Interviewer: How does an antibody grip a helical surface where small hydrophobic patches lie among charged side chains? That is the problem posed by this tetratricopeptide repeat protein from Cystobacterineae.

The target sequence is: MSLRKDFIERAIEQFVAAIASILRARKEKRYGDARALIRETALSVLGMEYGTLTLADAESTSRLLGTHARVRMLARLVREDGELMREQGDPLTADSRFLLALELYLEAVSLGLNPDTEDATAIAELRGVTDPAALSERHQRMLAQA

The starting antibody Fv is: VH: QVQLQESGPGLVKPSETLSLTCTVSGFSISDAYNHWVRQAPGKGLEWLGVIFPSGLTTYNTPFTSRLTISVDTSKNQFSLKLSSVTAADTAVYYCARGIDGAFDHWGQGTLVTVSS VL: EIVLTQSPDFQSVTPKEKVTITCRASQSVDDDLHWYQQKPDQSPKLLIKHASTLVSGIPSRFSGSGSGTDFTLTINSLEAEDAATYYCQQGLNGRSTFGQGTKLEIK

In silico complex, binder last:
Amino acid sequence: MSLRKDFIERAIEQFVAAIASILRARKEKRYGDARALIRETALSVLGMEYGTLTLADAESTSRLLGTHARVRMLARLVREDGELMREQGDPLTADSRFLLALELYLEAVSLGLNPDTEDATAIAELRGVTDPAALSERHQRMLAQA
Amino acid sequence: QVQLQESGPGLVKPSETLSLTCTVSGFSISDAYNHWVRQAPGKGLEWLGVIFPSGLTTYNTPFTSRLTISVDTSKNQFSLKLSSVTAADTAVYYCARGIDGAFDHWGQGTLVTVSS
Amino acid sequence: EIVLTQSPDFQSVTPKEKVTITCRASQSVDDDLHWYQQKPDQSPKLLIKHASTLVSGIPSRFSGSGSGTDFTLTINSLEAEDAATYYCQQGLNGRSTFGQGTKLEIK
Repeated sequence: MSLRKDFIERAIEQFVAAIASILRARKEKRYGDARALIRETALSVLGMEYGTLTLADAESTSRLLGTHARVRMLARLVREDGELMREQGDPLTADSRFLLALELYLEAVSLGLNPDTEDATAIAELRGVTDPAALSERHQRMLAQA
Repeated sequence: QVQLQESGPGLVKPSETLSLTCTVSGFSISDAYNHWVRQAPGKGLEWLGVIFPSGLTTYNTPFTSRLTISVDTSKNQFSLKLSSVTAADTAVYYCARGIDGAFDHWGQGTLVTVSS
Repeated sequence: EIVLTQSPDFQSVTPKEKVTITCRASQSVDDDLHWYQQKPDQSPKLLIKHASTLVSGIPSRFSGSGSGTDFTLTINSLEAEDAATYYCQQGLNGRSTFGQGTKLEIK
């Protein structure tokens, strides 16, 4: 039955549209709008409150989300949240978000994500702004194997 | 330059569906958060819901089962449908543009009366 | 749900007086708190956004302050045209609620 496939395709379409809208709001410096859309997107597409998803460690969150596609979606949202925080002058929160986003991308890869060009670019940028020693031991091992 | 205008029937029978359209100009509905707010005669403002630029919607809790907000980007319009209406749904209905949490532009409002 | 409670509900005032209206949120809304003026048979008009930012075109006698849960709208030297109902509104995370309103009348 194709109804479940239709729901998945619709969620992906909504996520892609949401990312485009978040990027536009950030470019226009509408940070409150971008933040609200990040939170609504997590709730509507991932079924959980964004605050809950960012309180747990990346491994636990990855297990809860269950698929590399959903883990990658959260990684993209958390990375955008980090960019919002950096542009608003909150570098400590931004660094925490970038670290979490990198760990989530690594979890997605461990679940079978085959990174596309945009994923690879995001991972490279996150590695450039993240202290390797701040990663959990699990994620330090994942980076060492690459 | 930014303008919003509500339109739709001013009289709706109980148990039927209230349907309104907001036509906007001076901005694209795809670039803003588009809200519906209502005000019963002599009462305060009540937020109903929002449609995000992504097409996602969020509704005020009492209305989640009865409210649908939708968009028609080709006409630069967004719409409200409220099902199973009662006299308690009699109100002035406003559409409004949301920017960073604030409603910076409002329609003129349209009175909808729910009556037999 | 975030509940906003305004005080007072109603106030009769003389021109040139200083007027203070308060809004208390049931939980922190950071600075995502906004103030509106509504005159009879008119749409609300945004006065103050993000707790303290005066909107372009609004007279400077209006000001806002506060953060978190306690917010204040101040009208320094009330004018007759300021007779209206005033609402606070929070917009945190794309959702919204309004206070119950404060009606100001001229003496």

Designer: It has to cover the hydrophobic patches while leaving polar groups with partners or access to water. All structures and shifts in binding here are predictions, not measurements. H: and L: mark the antibody's heavy and light chains, and unprefixed residues belong to the target. Numbering runs sequentially along each chain.

Interviewer: The first step is H:D100I, in the third heavy-chain loop. What does the aspartate do?

Designer: It rests against Arg30 and hydrogen-bonds to the backbone of Gly32 and Asp33, despite the latter's like charge. With isoleucine, predicted binding is far weaker, and no reliable pose emerges. A hydrocarbon side chain cannot make those hydrogen bonds, which probably explains the loss. The starting design remains the parent, our running best.

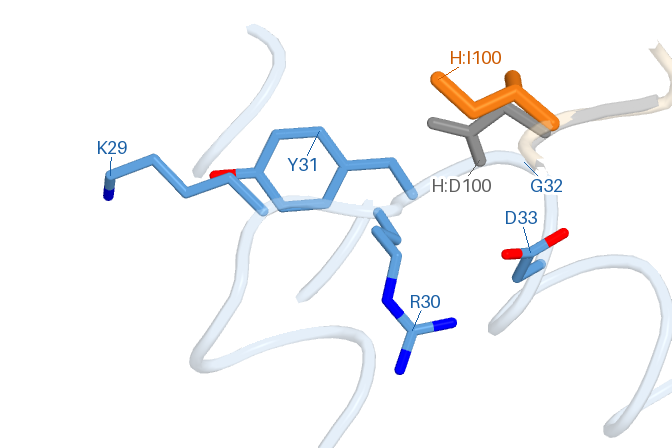
H:D100I overlaid on the parent's pose near Arg30, Gly32 and Asp33, with the old side chain gray, the new one orange and target residues blue. The close-ups each come from a single predicted structure, whose polar contacts are dashed; some don't hold up in repeat predictions, and the text doesn't count them.

Interviewer: What about H:F52L together with H:I99N?

Designer: H:Phe52 covers Ala36, Leu37 and Glu40, while H:Ile99 leans on Arg30. The predicted effect is strongly negative, and the antibody cannot be placed with confidence. Both changes remove hydrophobic surface, a plausible cause, but neither can be blamed separately.

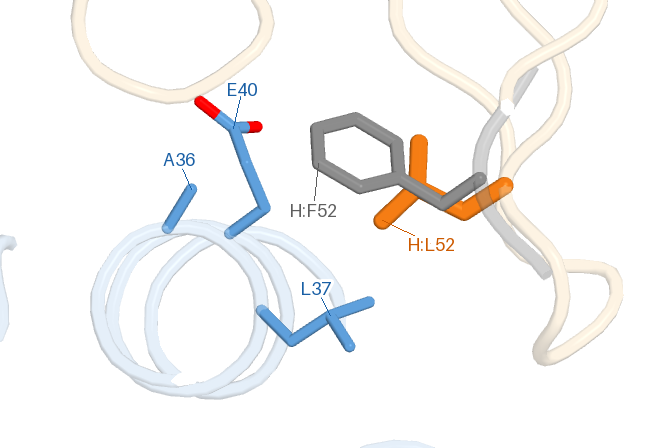
H:F52L beside Ala36, Leu37 and Glu40.

Interviewer: And L:R95Q, in the third light-chain loop?

Designer: L:Arg95 has no lasting contact with the target. Predicted binding is essentially unchanged, so the parent stays. Glutamine finds no steady partner either, suggesting that this charge contributes little to the interface.

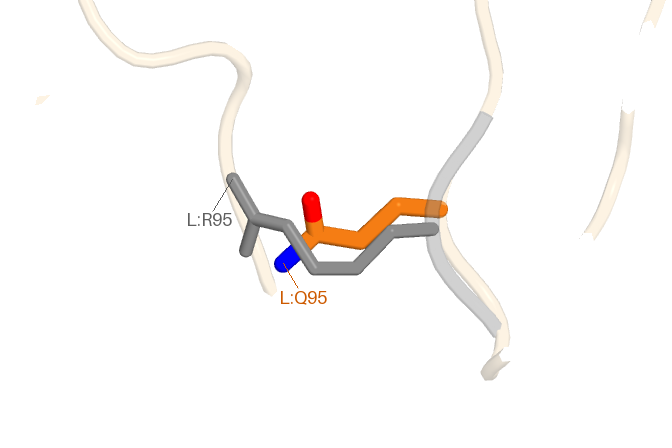
L:R95Q, with no target residue near enough to be drawn.

Interviewer: How does H:I99R fare?

Designer: It replaces the isoleucine lying against Arg30, and the predicted effect is neutral, so it is not kept. Arginine still touches Arg30 and adds a salt bridge to Glu28. However, it brings positive charges together, and H:Phe52 loses contact with Ala36. The gains and costs may cancel.

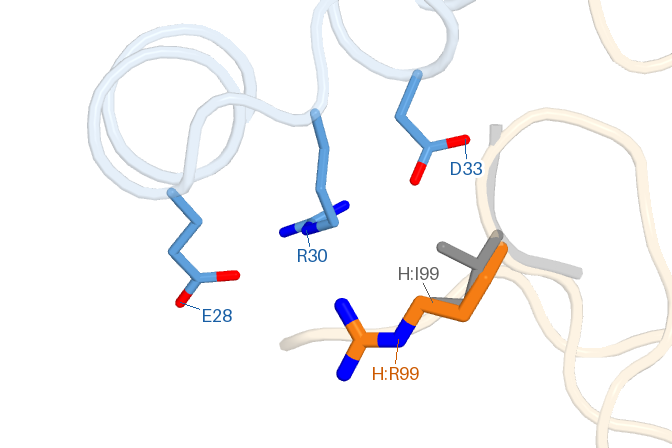
H:I99R with Glu28, Arg30 and Asp33.

Interviewer: What happens with L:N93W?

Designer: L:Asn93 sits against Arg39. Tryptophan makes predicted binding much weaker and leaves the pose uncertain. Its large ring system may not fit where the small amide does.

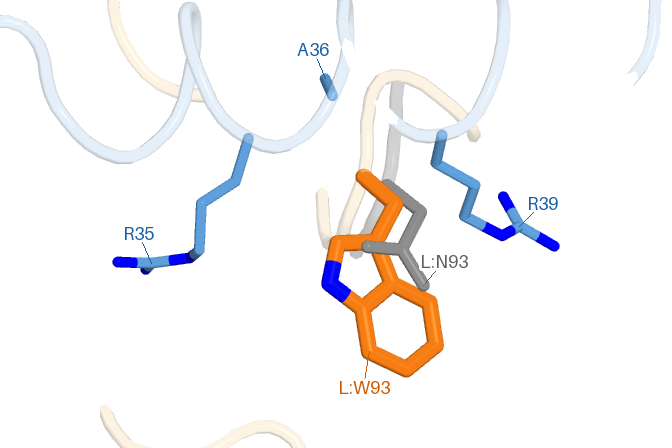
L:N93W near Arg35, Ala36 and Arg39.

Interviewer: In the second heavy-chain loop, what does H:S54E do?

Designer: The serine nestles against Ala17 and Ala18 on a target helix. The predicted effect is large and negative, with no dependable pose to inspect. I infer that a longer, charged side chain is hard to accommodate against these alanines, which offer nothing to balance its charge.

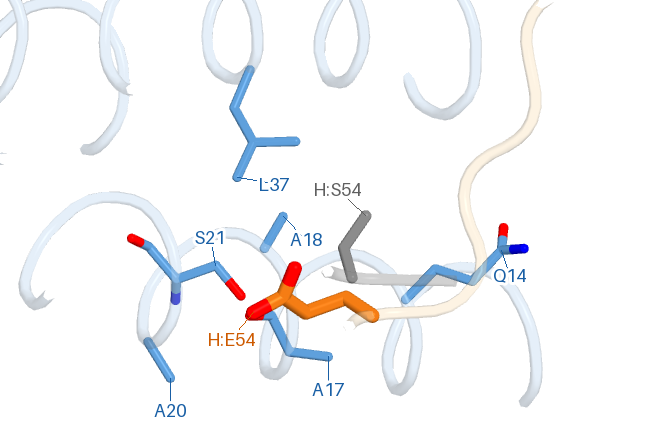
H:S54E laid onto the parent's pose near Ala17, Ala18 and Ser21.

Interviewer: In the same loop, what about H:L56F?

Designer: The leucine touches Thr41 and Ser44. Predicted binding is stronger with phenylalanine, and this variant becomes the parent. The ring keeps those neighbours and also reaches Gln14, Glu40 and Val45, so it probably helps by covering more of the helical surface. Even polar residues have carbon atoms for a ring to lie against.

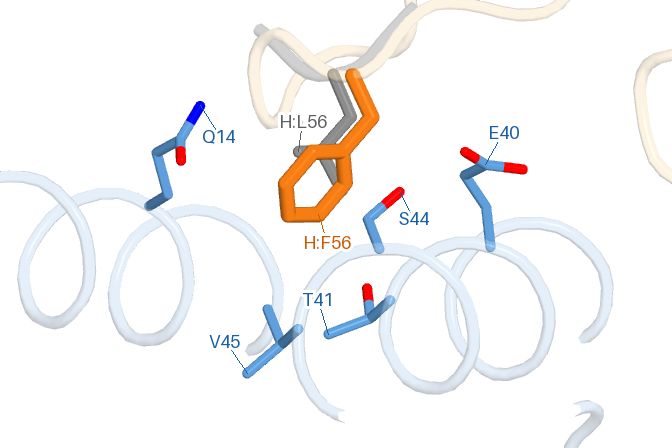
H:L56F among Gln14, Glu40, Thr41, Ser44 and Val45.

Interviewer: The next step pairs H:P53S with H:F56L, which restores the leucine. What follows?

Designer: H:Pro53 only grazes Ser21, and H:Phe56 has the broad footprint just described. The predicted effect is positive, and both changes carry forward. H:Ser53 hydrogen-bonds to Ser21, H:Leu56 touches Gln14, Thr41 and Ser44, and H:Ser54 gains contact with Ala17 and Leu37.

This new parent differs from the start only by H:P53S, so that change accounts for its advantage over the start. The hydrogen bond may help, as may freeing the loop from proline's rigid ring. We cannot tell whether leucine or phenylalanine is the better companion for the serine.

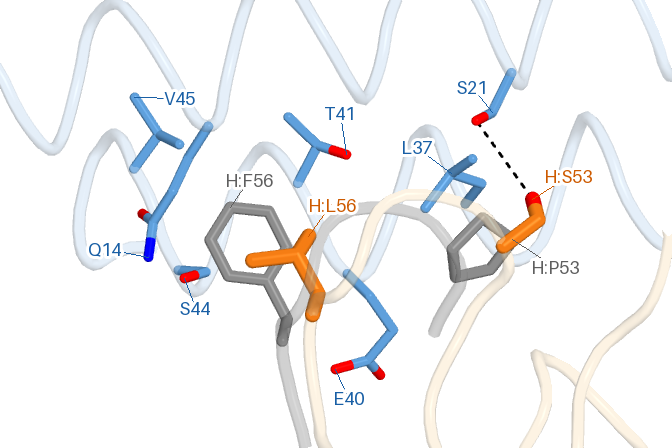
H:P53S and H:F56L with nearby Gln14, Ser21, Thr41 and Ser44.

Interviewer: How about H:S30N with H:S54D?

Designer: H:Ser30, in the first heavy-chain loop, just brushes Arg24. H:Ser54 fits against Ala17, Ala18 and Leu37, with a backbone hydrogen bond to Ser21. Predicted binding becomes far weaker, and no convincing pose is found. The earlier glutamate result makes an acid at H:54 the likelier culprit, although this pair does not isolate it.

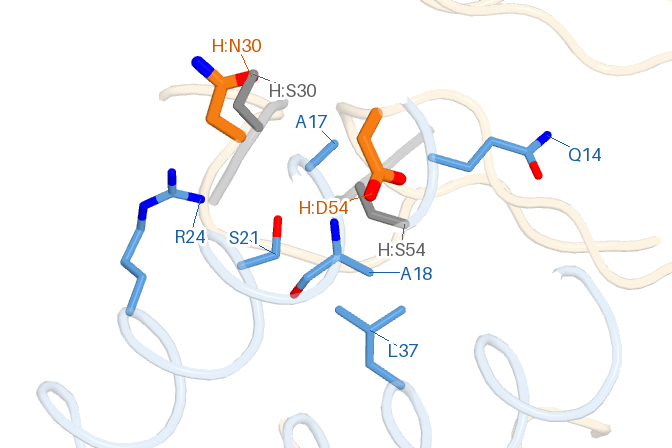
H:S30N and H:S54D overlaid on the parent's pose near Ala17, Ala18, Ser21, Arg24 and Leu37.

Interviewer: What does H:Y33N do in the first heavy-chain loop?

Designer: The tyrosine lies against the target's Asp33 and hydrogen-bonds to its backbone. Predicted binding is far stronger after the change, making this the new parent. H:Asn33 hydrogen-bonds to Asp33 too, and a compact amide may suit that acidic neighbour better than a bulky ring.

Meanwhile, H:Ser53 loses its bond to Ser21, and H:Ser54 loses contact with Ala17 and Leu37. The contacts alone therefore do not explain so large a gain.

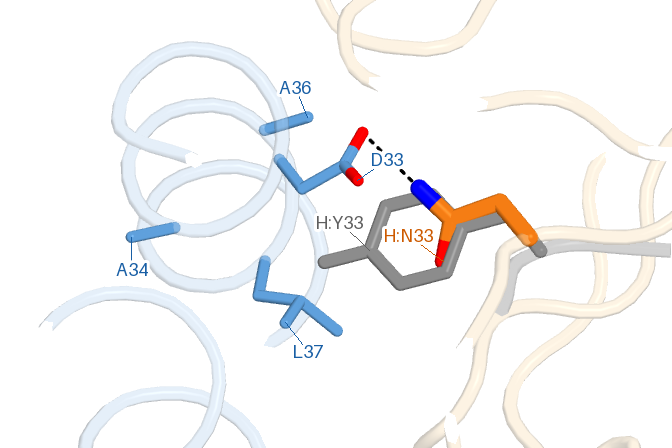
H:Y33N beside the target's Asp33, Ala34, Ala36 and Leu37.

Interviewer: And H:N33E combined with H:F52Y?

Designer: The asparagine bonds to Asp33, and the phenylalanine covers Ala36, Leu37 and Glu40. Together the changes have a strongly negative predicted effect, leaving no trustworthy pose. Glutamate could repel Asp33, or tyrosine's hydroxyl could be crowded or buried without a partner. Either or both may be responsible.

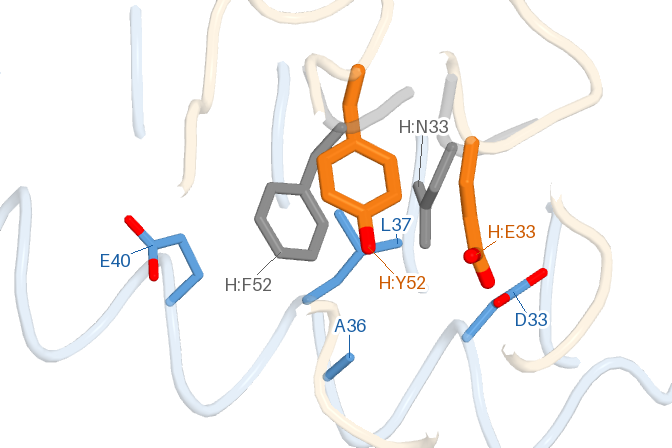
H:N33E and H:F52Y laid onto the parent's pose by Asp33, Ala36, Leu37 and Glu40.

Interviewer: H:D100R reverses a charge close to Asp33. What is the result?

Designer: H:Asp100 still touches Arg30 and bonds to the backbone of Gly32 and Asp33. Arginine gives much weaker predicted binding, and its placement is unresolved. Any attraction to Asp33 apparently fails to replace the aspartate's role. Backbone NH groups at the start of a helix often welcome a short hydrogen-bond acceptor, whereas arginine is a long donor.

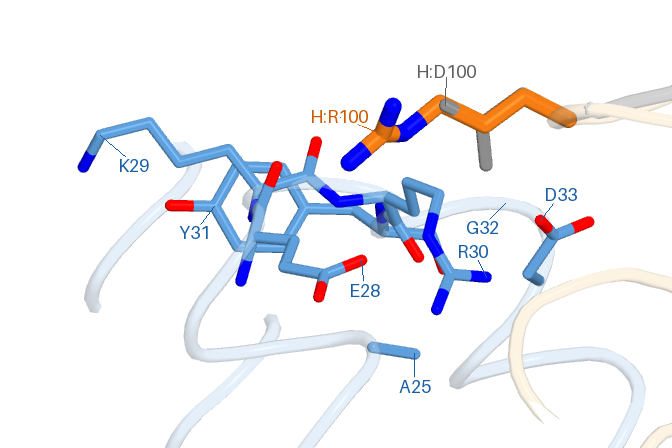
H:D100R overlaid on the parent's pose near Glu28, Arg30, Gly32 and Asp33.

Interviewer: What about H:L56I?

Designer: In this parent, the leucine contacts Gln14, Glu40, Thr41 and Ser44. Predicted binding holds about level, and leucine stays. Isoleucine touches only Thr41 and Ser44, which suggests that hydrophobic cover there is enough to match the parent.

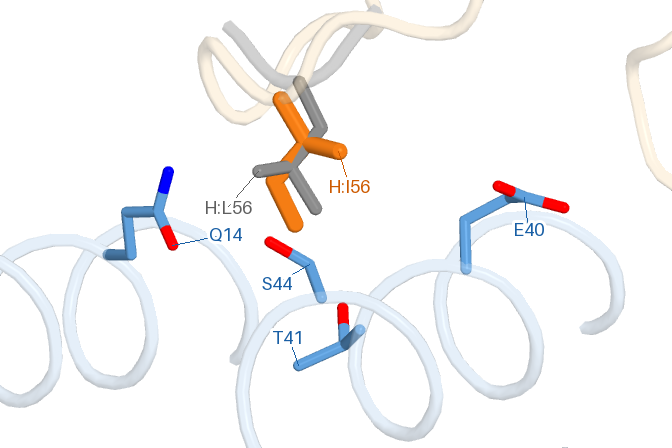
H:L56I with Gln14, Glu40, Thr41 and Ser44.

Interviewer: How does H:D31S turn out?

Designer: H:Asp31 forms a salt bridge with Arg24 and a backbone hydrogen bond to Arg30, but also sits near the negative Glu28. The predicted effect is roughly neutral, so the parent is retained. Serine preserves only the backbone bond. Relief from repulsion may offset the lost salt bridge, or that bridge may simply be worth little.

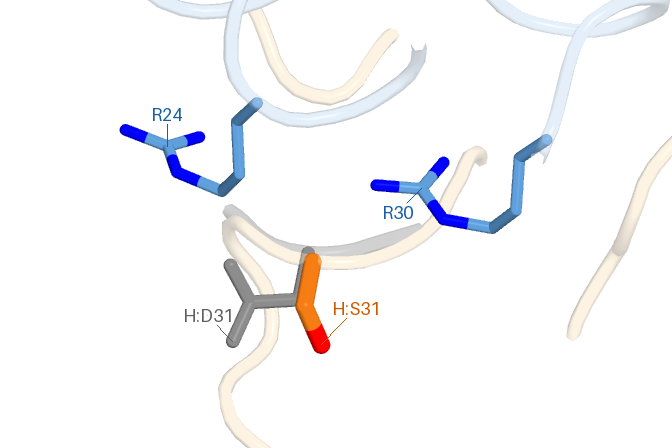
H:D31S beside Arg24 and Arg30.

Interviewer: What happens with H:D100F?

Designer: The aspartate's partners are again Arg30 and the backbone of Gly32 and Asp33. Predicted binding is far weaker. The antibody adopts a different pose, with phenylalanine against Asp33 and Leu37. Like isoleucine and arginine, its side chain cannot take over as a hydrogen-bond acceptor, which is likely their shared problem.

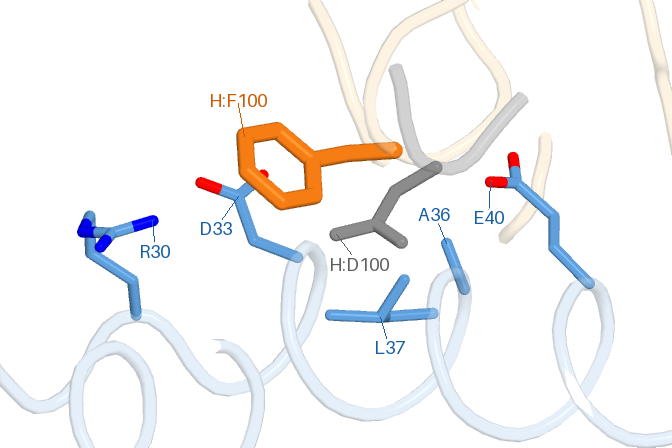
H:D100F with the parent laid onto the new pose, near Arg30, Asp33, Ala36, Leu37 and Glu40.

Interviewer: And H:L56N?

Designer: This replaces the leucine spanning Gln14, Glu40, Thr41 and Ser44 with a polar residue of similar size. The predicted effect is sharply negative. The pose shifts, H:Asn56 makes no stable contact, and the hydrogen bonds from H:Asn33 to Asp33 and H:Thr58 to Glu40 disappear. Since leucine, isoleucine and phenylalanine are all accommodated, hydrophobic contact here probably helps seat the wider interface.

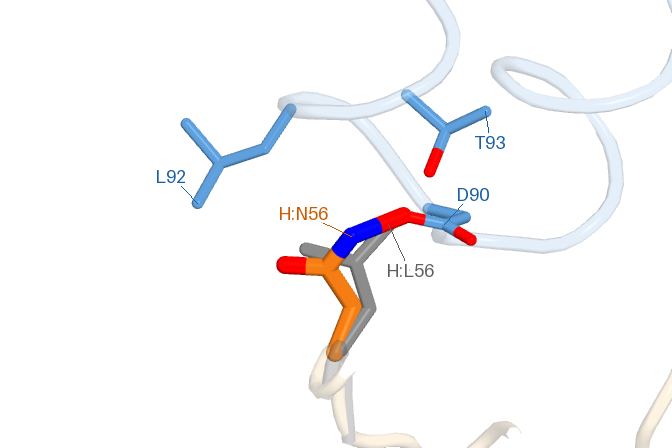
H:L56N with the parent laid onto the new pose, near Asp90, Leu92 and Thr93.

Interviewer: Which design comes out best overall?

Designer: The one carrying H:Y33N and H:P53S. Its predicted binding is far stronger than the starting design's, and its interface is modelled with confidence.

Its sequence is: VH: QVQLQESGPGLVKPSETLSLTCTVSGFSISDANNHWVRQAPGKGLEWLGVIFSSGLTTYNTPFTSRLTISVDTSKNQFSLKLSSVTAADTAVYYCARGIDGAFDHWGQGTLVTVSS VL: EIVLTQSPDFQSVTPKEKVTITCRASQSVDDDLHWYQQKPDQSPKLLIKHASTLVSGIPSRFSGSGSGTDFTLTINSLEAEDAATYYCQQGLNGRSTFGQGTKLEIK

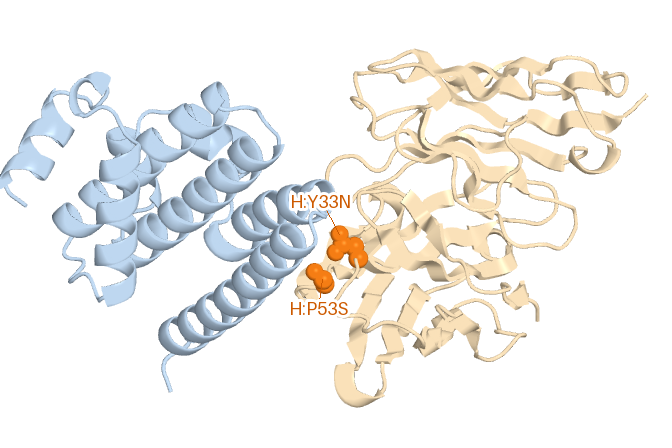
The whole final complex, with the target pale blue, the antibody pale orange and the side chains from H:Y33N and H:P53S as orange spheres.

Interviewer: What does this target want from a binder?

Designer: The predictions favor an interface carried mainly by the heavy chain, with compact polar residues around the target's Asp33. H:Asp100 engages the backbone there, and asparagine is much preferred to tyrosine at H:33. Along the helices, they favor a hydrophobic side chain at H:56, serine over proline at H:53 and a small, uncharged residue at H:54. H:Phe52 over Ala36 and Leu37 and H:Thr58 bonded to Glu40 look worth keeping, though neither is varied alone.

They argue against hydrophobic or positive replacements for H:Asp100, acids at H:54, asparagine at H:56 and tryptophan at L:93. There is more latitude at H:31, H:99 and L:95, where the tested changes in charge leave predicted binding about the same. On this charged surface, close fit and well-placed hydrogen bonds appear to matter more than extra salt bridges.